# Substitutions in an antibody Fv against a RelE/ParE family toxin

Our target is a bacterial RelE/ParE family toxin from a type II toxin-antitoxin system.

Target sequence: MKVSYSKAFIKAIEKLSIDQKDTVSKIINQVKKAAVLSDIHNCRKLTAYKNVYRIRIGNYMAIFLFIILKDTVYFQYFLPRGEAYNKEYLKNIK

Starting Fv, with VH and VL each numbered sequentially: VH: EVQLVESGGGLVQPGRSLRLSCTASGFTVSKYAMDWVRQAPGKGLEWVAEIIKLLGEDHTEYAESVKGRFTISRDDSKSIVYLQMNSLRTEDTALYYCTRDASASGSRLDADGMVVWGKGTTVTVSS VL: DIQMTQSPSSVSASVGDRVTITCRASQSIFNYLNWYQQKPGKAPKLLIYKASSLHSGVPSRFSGSGSGTDFTLTISSLQPEDFASYFCQQLVDYPDTFGGGTKVEME

Computed backbone of the complex, before any changes:
Amino acid sequence: MKVSYSKAFIKAIEKLSIDQKDTVSKIINQVKKAAVLSDIHNCRKLTAYKNVYRIRIGNYMAIFLFIILKDTVYFQYFLPRGEAYNKEYLKNIK
Amino acid sequence: EVQLVESGGGLVQPGRSLRLSCTASGFTVSKYAMDWVRQAPGKGLEWVAEIIKLLGEDHTEYAESVKGRFTISRDDSKSIVYLQMNSLRTEDTALYYCTRDASASGSRLDADGMVVWGKGTTVTVSS
Amino acid sequence: DIQMTQSPSSVSASVGDRVTITCRASQSIFNYLNWYQQKPGKAPKLLIYKASSLHSGVPSRFSGSGSGTDFTLTISSLQPEDFASYFCQQLVDYPDTFGGGTKVEME
């Protein structure tokens, strides 16, 4: 699958430790190699939102929009677990 | 001392090319997001492009008005950020700033923003 | 694209005045908003990041507030060195967008 990133996602990843960045890197590489969304480990659909998903990464969540026509995972936010279900973040996802 | 110095601006005709250079000192360029921001005479600020090392790889983003014409790049060994500007148009006329955006290191002394700016280099595109 | 509408475009004020500048985003940007000051012929300087955090060395008369779509920069008592242009910037998504600017000038 193709991968793209929002600025907010990049800024959140930039502030991670080396070990956390390695973990995120491995998960993003698995997403790139995935043929379908079901190949992605720890991935759940957010049922209230069209094509919005999350991947759990330790104490954080990667929230992404799946763009069906482009076969693209668009990473929107990288949030602490307790913030991942804040509706304000989910409203901004296209 | 942390410093950015832009060069390579000038007067060119539409359709021509220029390459801007931003020489960095006092920090490691690959540890930061590095941006070009332009300001047309008497106008506001317009973001142009960004280069950032994301998870070991260079990632680039462009304003729609320059996408396909401009290319941002970085030479880590020389501590230089480049902006290759092709197919120049009169609306590209501006003062071009190089900026150091937010730190990837997460230092408490680094603000989350464009803290370091150069003095800019002027690009004039005119017939 | 996230549009940033900044107002007023200019304000005439005297030393000692309280000056308020607003910035409105076309969609929620949470607290991903910065404020910059630019004096004529100079590069911009960061004043405030994350909507309300003062950058190191910025006088305490500057304050930022707001979240979501509506943001305010306040200068509590204008000083002679504060006559400048001010810009907001959103950092939620690409492309980065700035407000159109507010020129604070001597009455």
């Amino acid at each position: 699958m193709k991968v793209s990133y929002s600025k907010a996602f990049i800024k959140a990843i930039e502030k991670l430790s080396i070990d956390q960045k390695d973990t995120v890197s491995k998960i993003i590489n698995q997403v790139k190699k995935a043929a379908v969304l079901s190949d992605i480990h720890n991935c759940r659909k957010l049922t209230a939102y069209k094509n919005v998903y999350r991947i759990r990464i330790g104490n954080y969540m990667a929230i992404f929009l799946f763009i069906i026509l482009k076969d693209t995972v668009y990473f929107q936010y990288f949030l602490p677990r307790g913030e991942a279900y804040n509706k304000e973040y989910l409203k901004n996802i296209k | 001392e942390v410093q950015l110095v832009e060069s390579g601006g000038g007067l060119v005709q539409p359709g021509r090319s220029l390459r801007l250079s931003c020489t960095a000192s006092g920090f490691t360029v690959s540890k930061y997001a590095m941006d070009w921001v332009r300001q047309a005479p008497g106008k506001g600020l317009e973001w142009v492009a960004e280069i950032i090392k994301l998870l070991g790889e260079d990632h680039t983003e462009y304003a729609e008005s320059v996408k396909g014409r401009f290319t941002i790049s970085r030479d880590d060994s020389k501590s230089i950020v480049y902006l290759q500007m092709n197919s120049l148009r009169t609306e590209d006329t501006a003062l071009y700033y190089c900026t150091r955006d937010a730190s990837a290191s997460g230092s408490r002394l680094d603000a989350d923003g464009m803290v370091v700016w150069g003095k800019g280099t002027t690009v004039t595109v005119s017939s | 694209d996230i549009q940033m509408t900044q107002s007023p475009s200019s304000v005439s004020a005297s030393v000692g005045d309280r000056v308020t500048i607003t910035c409105r985003a076309s969609q929620s940007i949470f607290n991903y908003l910065n404020w910059y000051q630019q004096k004529p012929g100079k590069a911009p300087k960061l004043l405030i990041y994350k909507a309300s955090s003062l950058h190191s060395g910025v006088p305490s008369r500057f304050s930022g507030s707001g979240s979501g779509t509506d943001f305010t920069l306040t200068i509590s008592s204008l000083q002679p060195e504060d006559f400048a242009s001010y810009f907001c910037q959103q950092l939620v998504d690409y492309p980065d967008t700035f407000g159109g600017g507010t020129k604070v000038e001597m009455e």

However plausible they seem, all the structures and binding effects here are computed predictions, not measurements.

## VH D101E and VL Y94D

We begin with VH D101E and VL Y94D; relative to the starting sequence, our first parent, predicted binding deteriorates sharply. In the parent, VH D101 in CDR-H3 forms a salt bridge with target K7, and VL Y94 in CDR-L3 lies against target S6, K7 and I10. The variant cannot be placed reliably, so we can only infer that lengthening the acid, losing the ring, or both disturb this site.

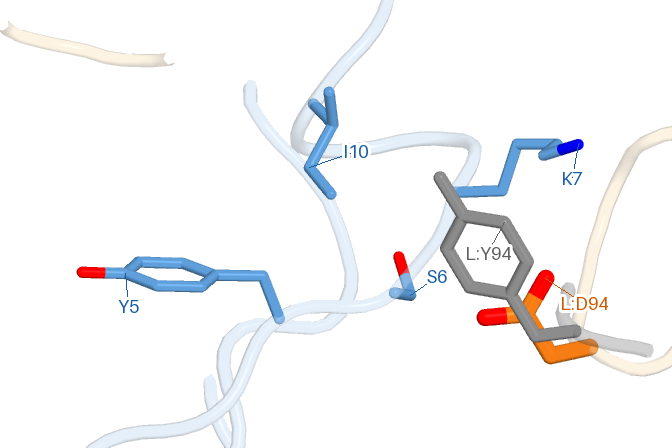
VL Y94D beside target Y5, S6, K7 and I10, with the old side chain gray, the new one orange and target residues blue. These views use one predicted model apiece and draw its polar contacts as dashes; a bond that most other predictions lack is treated as absent in the text.

## VH E50D

The predicted affinity of the VH E50D variant, set against the parent sequence, comes out behind. VH E50, in CDR-H2, also pairs with target K7. We have no trustworthy pose, but aspartate keeps the charge, so side-chain length probably matters.

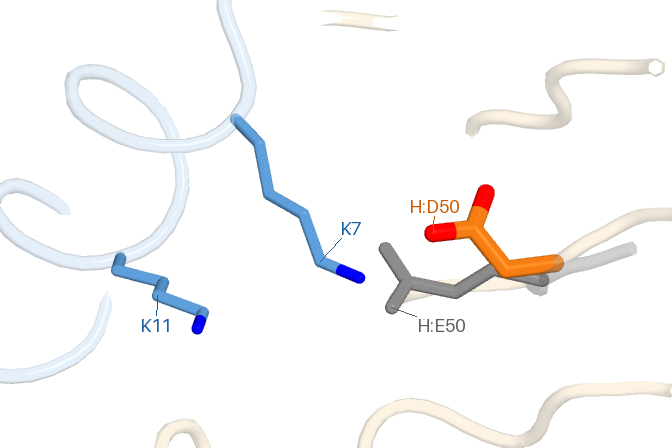
VH E50D with target K7 and K11.

## VH D112F and VL Y94W

When you put VH D112F and VL Y94W into the binder, modelled affinity falls. VH D112 only grazes target K11 and K15, while VL Y94 fits against target S6, K7 and I10. Losing an acid near lysines could hurt, as could the larger ring, but the variant's pose is too uncertain to tell.

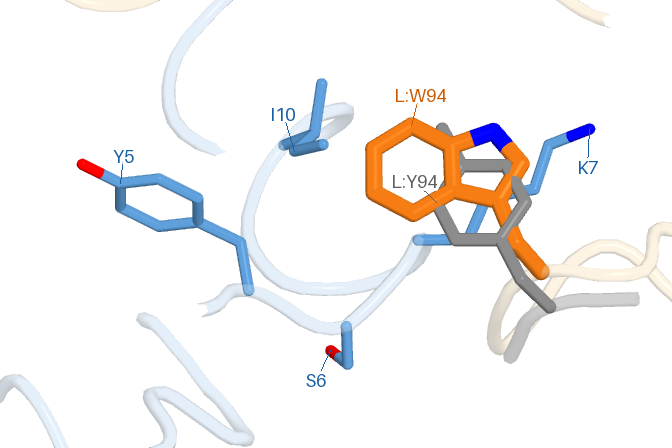
VL Y94W, overlaid on the parent's pose, with target Y5, S6, K7 and I10.

## VL L91D and VL V92F

We change CDR-L3 by VL L91D and VL V92F, and what follows is a predicted enhancement of binding. VL D91 still touches target K7 and adds a salt bridge to K11. VL F92 keeps the backbone hydrogen bond to target A8 and now rests against A8 and Y77, although VL Y94 loses target S6. Either substitution could be responsible, and both go forward.

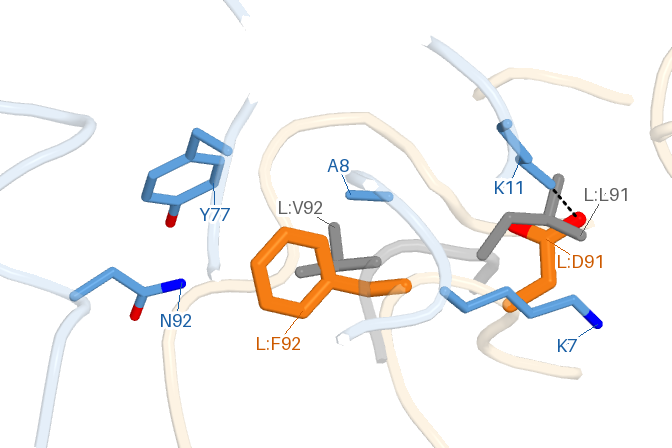
VL V92F and VL L91D among target K7, A8, K11, Y77 and N92.

## VL Y32D and VL Y94F

Next come VL Y32D and VL Y94F; relative to the parent sequence, computed binding is essentially unchanged. In CDR-L1, VL D32 trades packing against target K11 for a salt bridge. VL F94 meets target K7 and I10 as tyrosine does, suggesting that the hydroxyl is dispensable. We keep the parent.

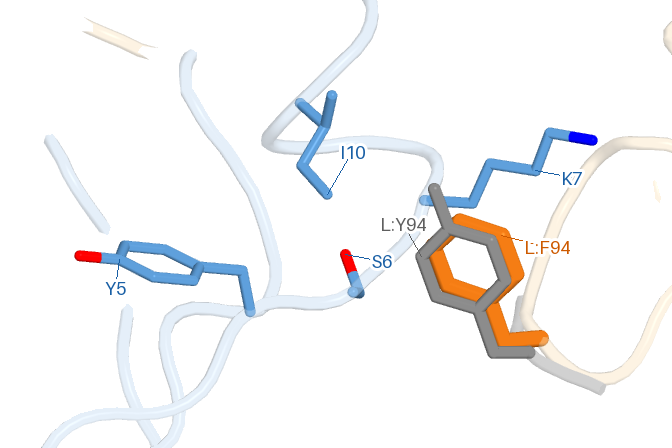
VL Y94F with target Y5, S6, K7 and I10.

## VH S103L and VL F92V

With VH S103L and VL F92V, expected affinity comes out ahead of the parent sequence. VH S103 hardly reaches target E14, whereas leucine lies against K11, whose long side chain offers a nonpolar surface. Nearby, VH S105 gains a hydrogen bond to target E14, and VH D110 a salt bridge to target K15.

Returning to VL V92 gives up packing on target A8 and Y77, but its backbone bonds to both K7 and A8. The CDR-H3 contacts may explain the gain, though neither substitution is tested alone. Both are carried forward.

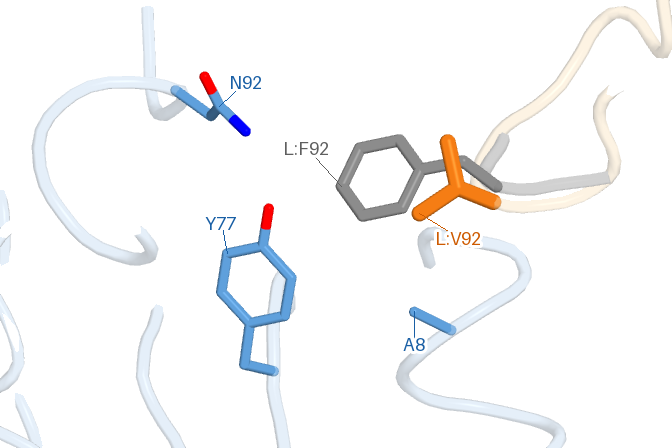
VL F92V with target A8, Y77 and N92.

## VH K53I

When you put VH K53I into CDR-H2, predicted affinity rises. Both side chains merely brush target E14, and a salt bridge between VH E57 and target K32 disappears, so the contacts do not explain the result. This variant becomes the parent sequence.

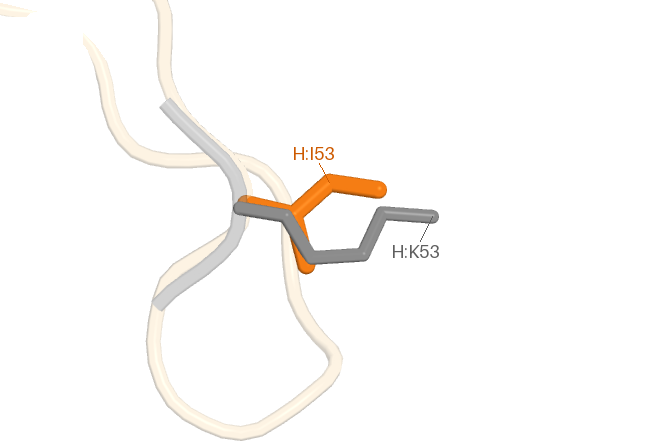
VH K53I, with no target residue near enough to draw.

## VH I52L and VL D96L

The binder now takes VH I52L and VL D96L, and modelled binding is enhanced. VH position 52 stays at the fringe of target I10, while VL position 96 exchanges a salt bridge with target K7 for packing. Since VH E50 and VH D101 already pair with that lysine, another acid may not repay the cost of shedding its water. We cannot separate the substitutions, and both join the parent.

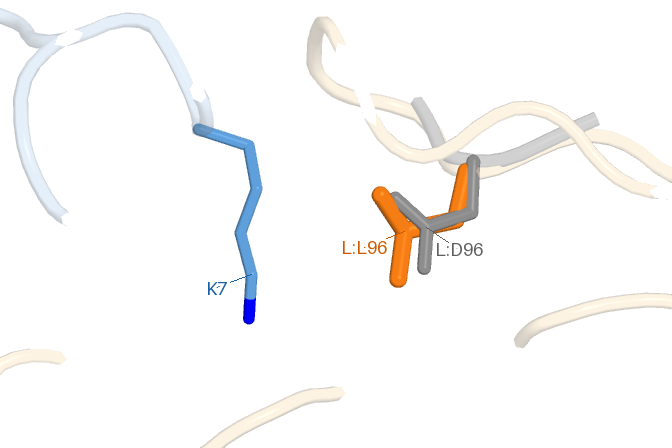
VL D96L beside target K7.

## VL F30L

For VL F30L, predicted binding stays about level with the parent sequence. Leucine keeps this CDR-L1 position against target Y77, E88 and Y89 and adds N92, so the patch apparently does not require a ring. The parent stands.

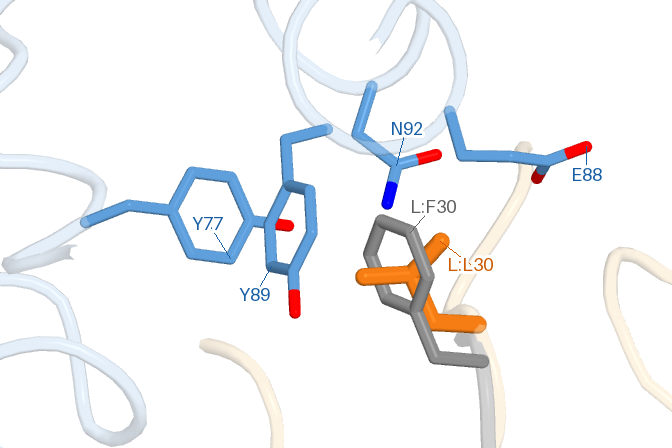
VL F30L with target Y77, E88, Y89 and N92.

## VH L54F and VL Y32W

The computed affinity of the variant with VH L54F and VL Y32W comes out roughly even with the parent. In CDR-H2, VH F54 retains target Y5, I10 and I13 and extends to F9 and E14. VL W32 covers target A8 and K11, like tyrosine. However, VH D112 and VL D91 stop packing against target K11, perhaps offsetting any gain. Neither substitution is kept.

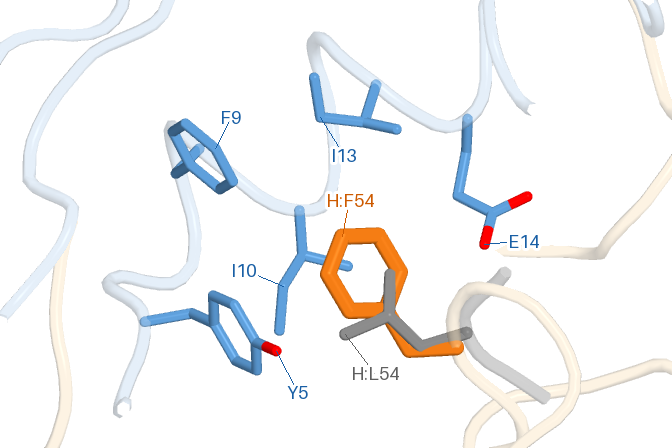
VH L54F with target Y5, F9, I10, I13 and E14.

## VL D91G

When you put VL D91G into the binder, predicted affinity holds. Glycine preserves the backbone hydrogen bond to target K11 but gives up the packing and the salt bridge. That bridge therefore seems to contribute little overall in this parent, which we retain.

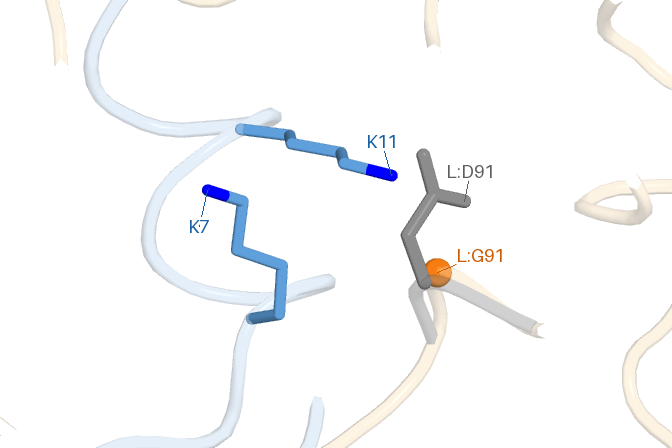
VL D91G with target K7 and K11.

## VH L55K

We change CDR-H2 by VH L55K, and what follows is a large impairment of predicted binding. Leucine nestles against target I13, K21 and S25. Lysine instead contacts target S25 and I28 and brings its charge close to K32. Lost hydrophobic packing and repulsion are both plausible causes, and we set the variant aside.

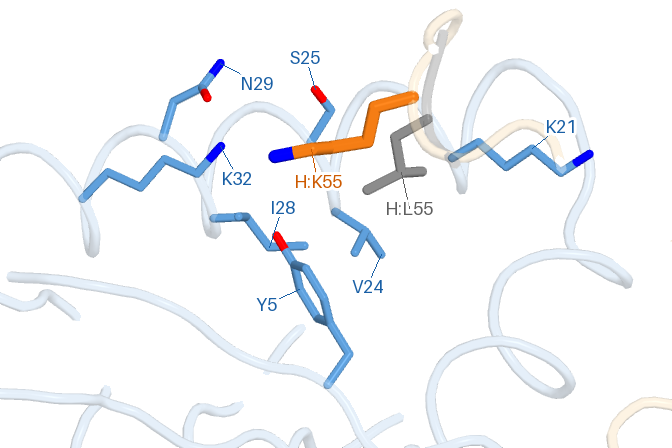
VH L55K with target residues including K21, S25, I28 and K32.

## VL Y32R

Now VL Y32R; relative to the parent sequence, modelled binding is about the same. Arginine loses tyrosine's packing against target A8 and K11 and puts a positive charge near K11. A like charge is apparently tolerated here, though the contacts do not show why. The parent remains.

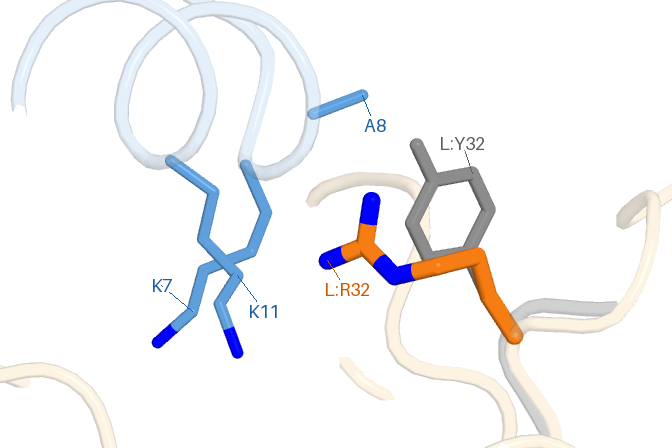
VL Y32R with target K7, A8 and K11.

## VH E50Q and VL D91Y

With VH E50Q and VL D91Y, expected affinity comes out far behind the parent sequence. VH Q50 offers target K7 a hydrogen bond in place of a salt bridge, and VL Y91 keeps only packing against target K11. The bridges from VH D101 to target K7 and from VH D110 to target K15 also vanish. Because glycine is tolerated at VL position 91, I suspect the neutralized VH E50, although tyrosine's bulk could also hurt.

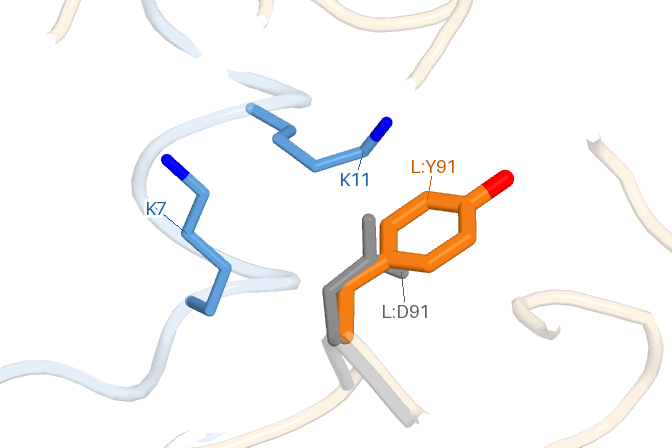
VL D91Y with target K7 and K11.

## VL L96I

When you put VL L96I into the binder, computed affinity holds. Isoleucine loses leucine's contact with target K7 and finds no lasting replacement, so that packing seems to matter little. We stay with leucine.

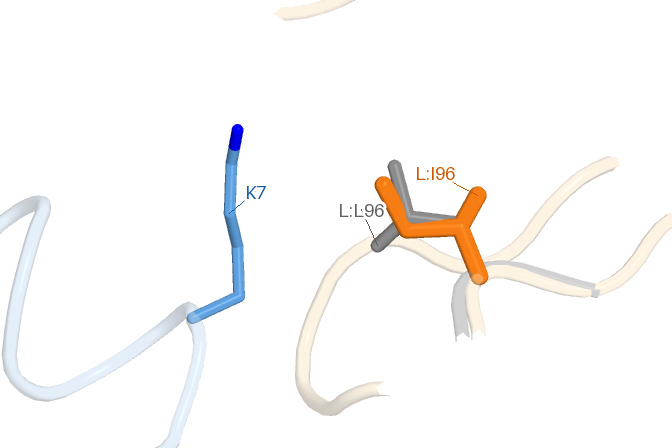
VL L96I with target K7.

## VH L109E

CDR-H3 is changed by VH L109E, with no net effect on predicted binding. Leucine only skims target K15, and glutamate makes no persistent contact. An acid in the general vicinity of a lysine does not guarantee a salt bridge. The parent is unchanged.

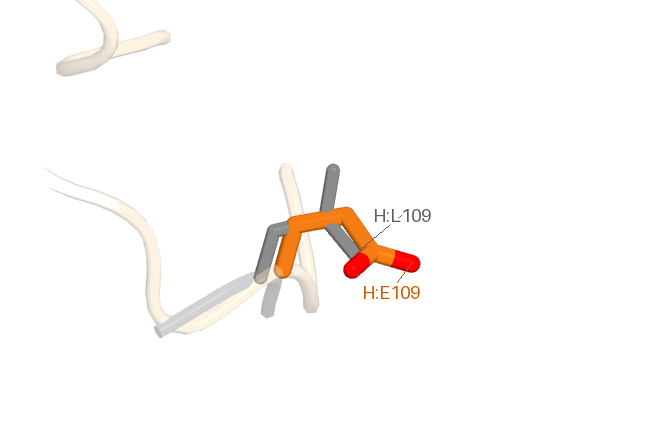
VH L109E, with no target residue close enough to show.

## VH E50D and VH S105R

Consider VH E50D with VH S105R; relative to the parent sequence, predicted binding deteriorates. VH D50 does bridge to target K7 here, and VH R105, like serine, scarcely meets target E14 and K21. Elsewhere, VH D110 loses its bridge to target K15, while target K11 loses packing from VH D112 and a backbone hydrogen bond from VL D91. The shorter acid may reach its partner at the expense of neighbouring contacts, though arginine could contribute.

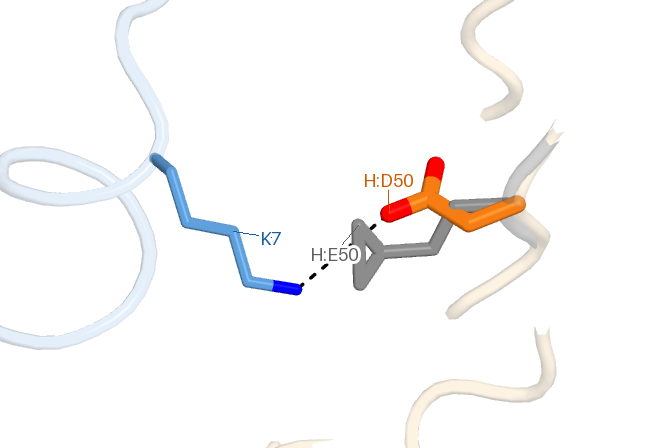
VH E50D beside target K7.

## VH I52L, K53I and S103L with VL L91D and D96L

These substitutions give the best design of the series. Its interface is modelled confidently, and it is predicted to bind far better than the start.

Its sequence: VH: EVQLVESGGGLVQPGRSLRLSCTASGFTVSKYAMDWVRQAPGKGLEWVAEILILLGEDHTEYAESVKGRFTISRDDSKSIVYLQMNSLRTEDTALYYCTRDALASGSRLDADGMVVWGKGTTVTVSS VL: DIQMTQSPSSVSASVGDRVTITCRASQSIFNYLNWYQQKPGKAPKLLIYKASSLHSGVPSRFSGSGSGTDFTLTISSLQPEDFASYFCQQDVDYPLTFGGGTKVEME

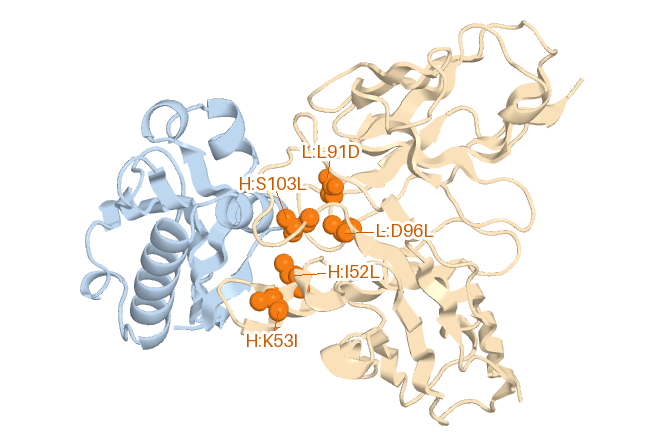
The whole complex, with the target pale blue, the binder pale orange and side chains that differ from the start as orange spheres.

## What this target wants from a binder

The predictions favor acids facing target K7, with glutamate at VH 50 and aspartate at VH 101, accompanied by tyrosine or phenylalanine at VL 94 and an aliphatic residue at VL 96. They also favor hydrophobic side chains along the target's helices: leucine or phenylalanine at VH 54, and leucine at VH 55 and probably VH 103. Isoleucine is preferred to lysine at VH 53, for reasons the contacts leave open.

VL 92 contributes through its backbone, while VH D110, VH D112 and VL D91 pair with target K15 or K11. There is some freedom at VL 30, VL 32 and VH 109, and VL 91 accepts glycine.

The models argue against lysine at VH 55 and against shortening VH E50. With less certainty, because these substitutions come in pairs, they also disfavor VH E50Q, VH D101E, VH D112F, VL D91Y, and aspartate or tryptophan at VL 94.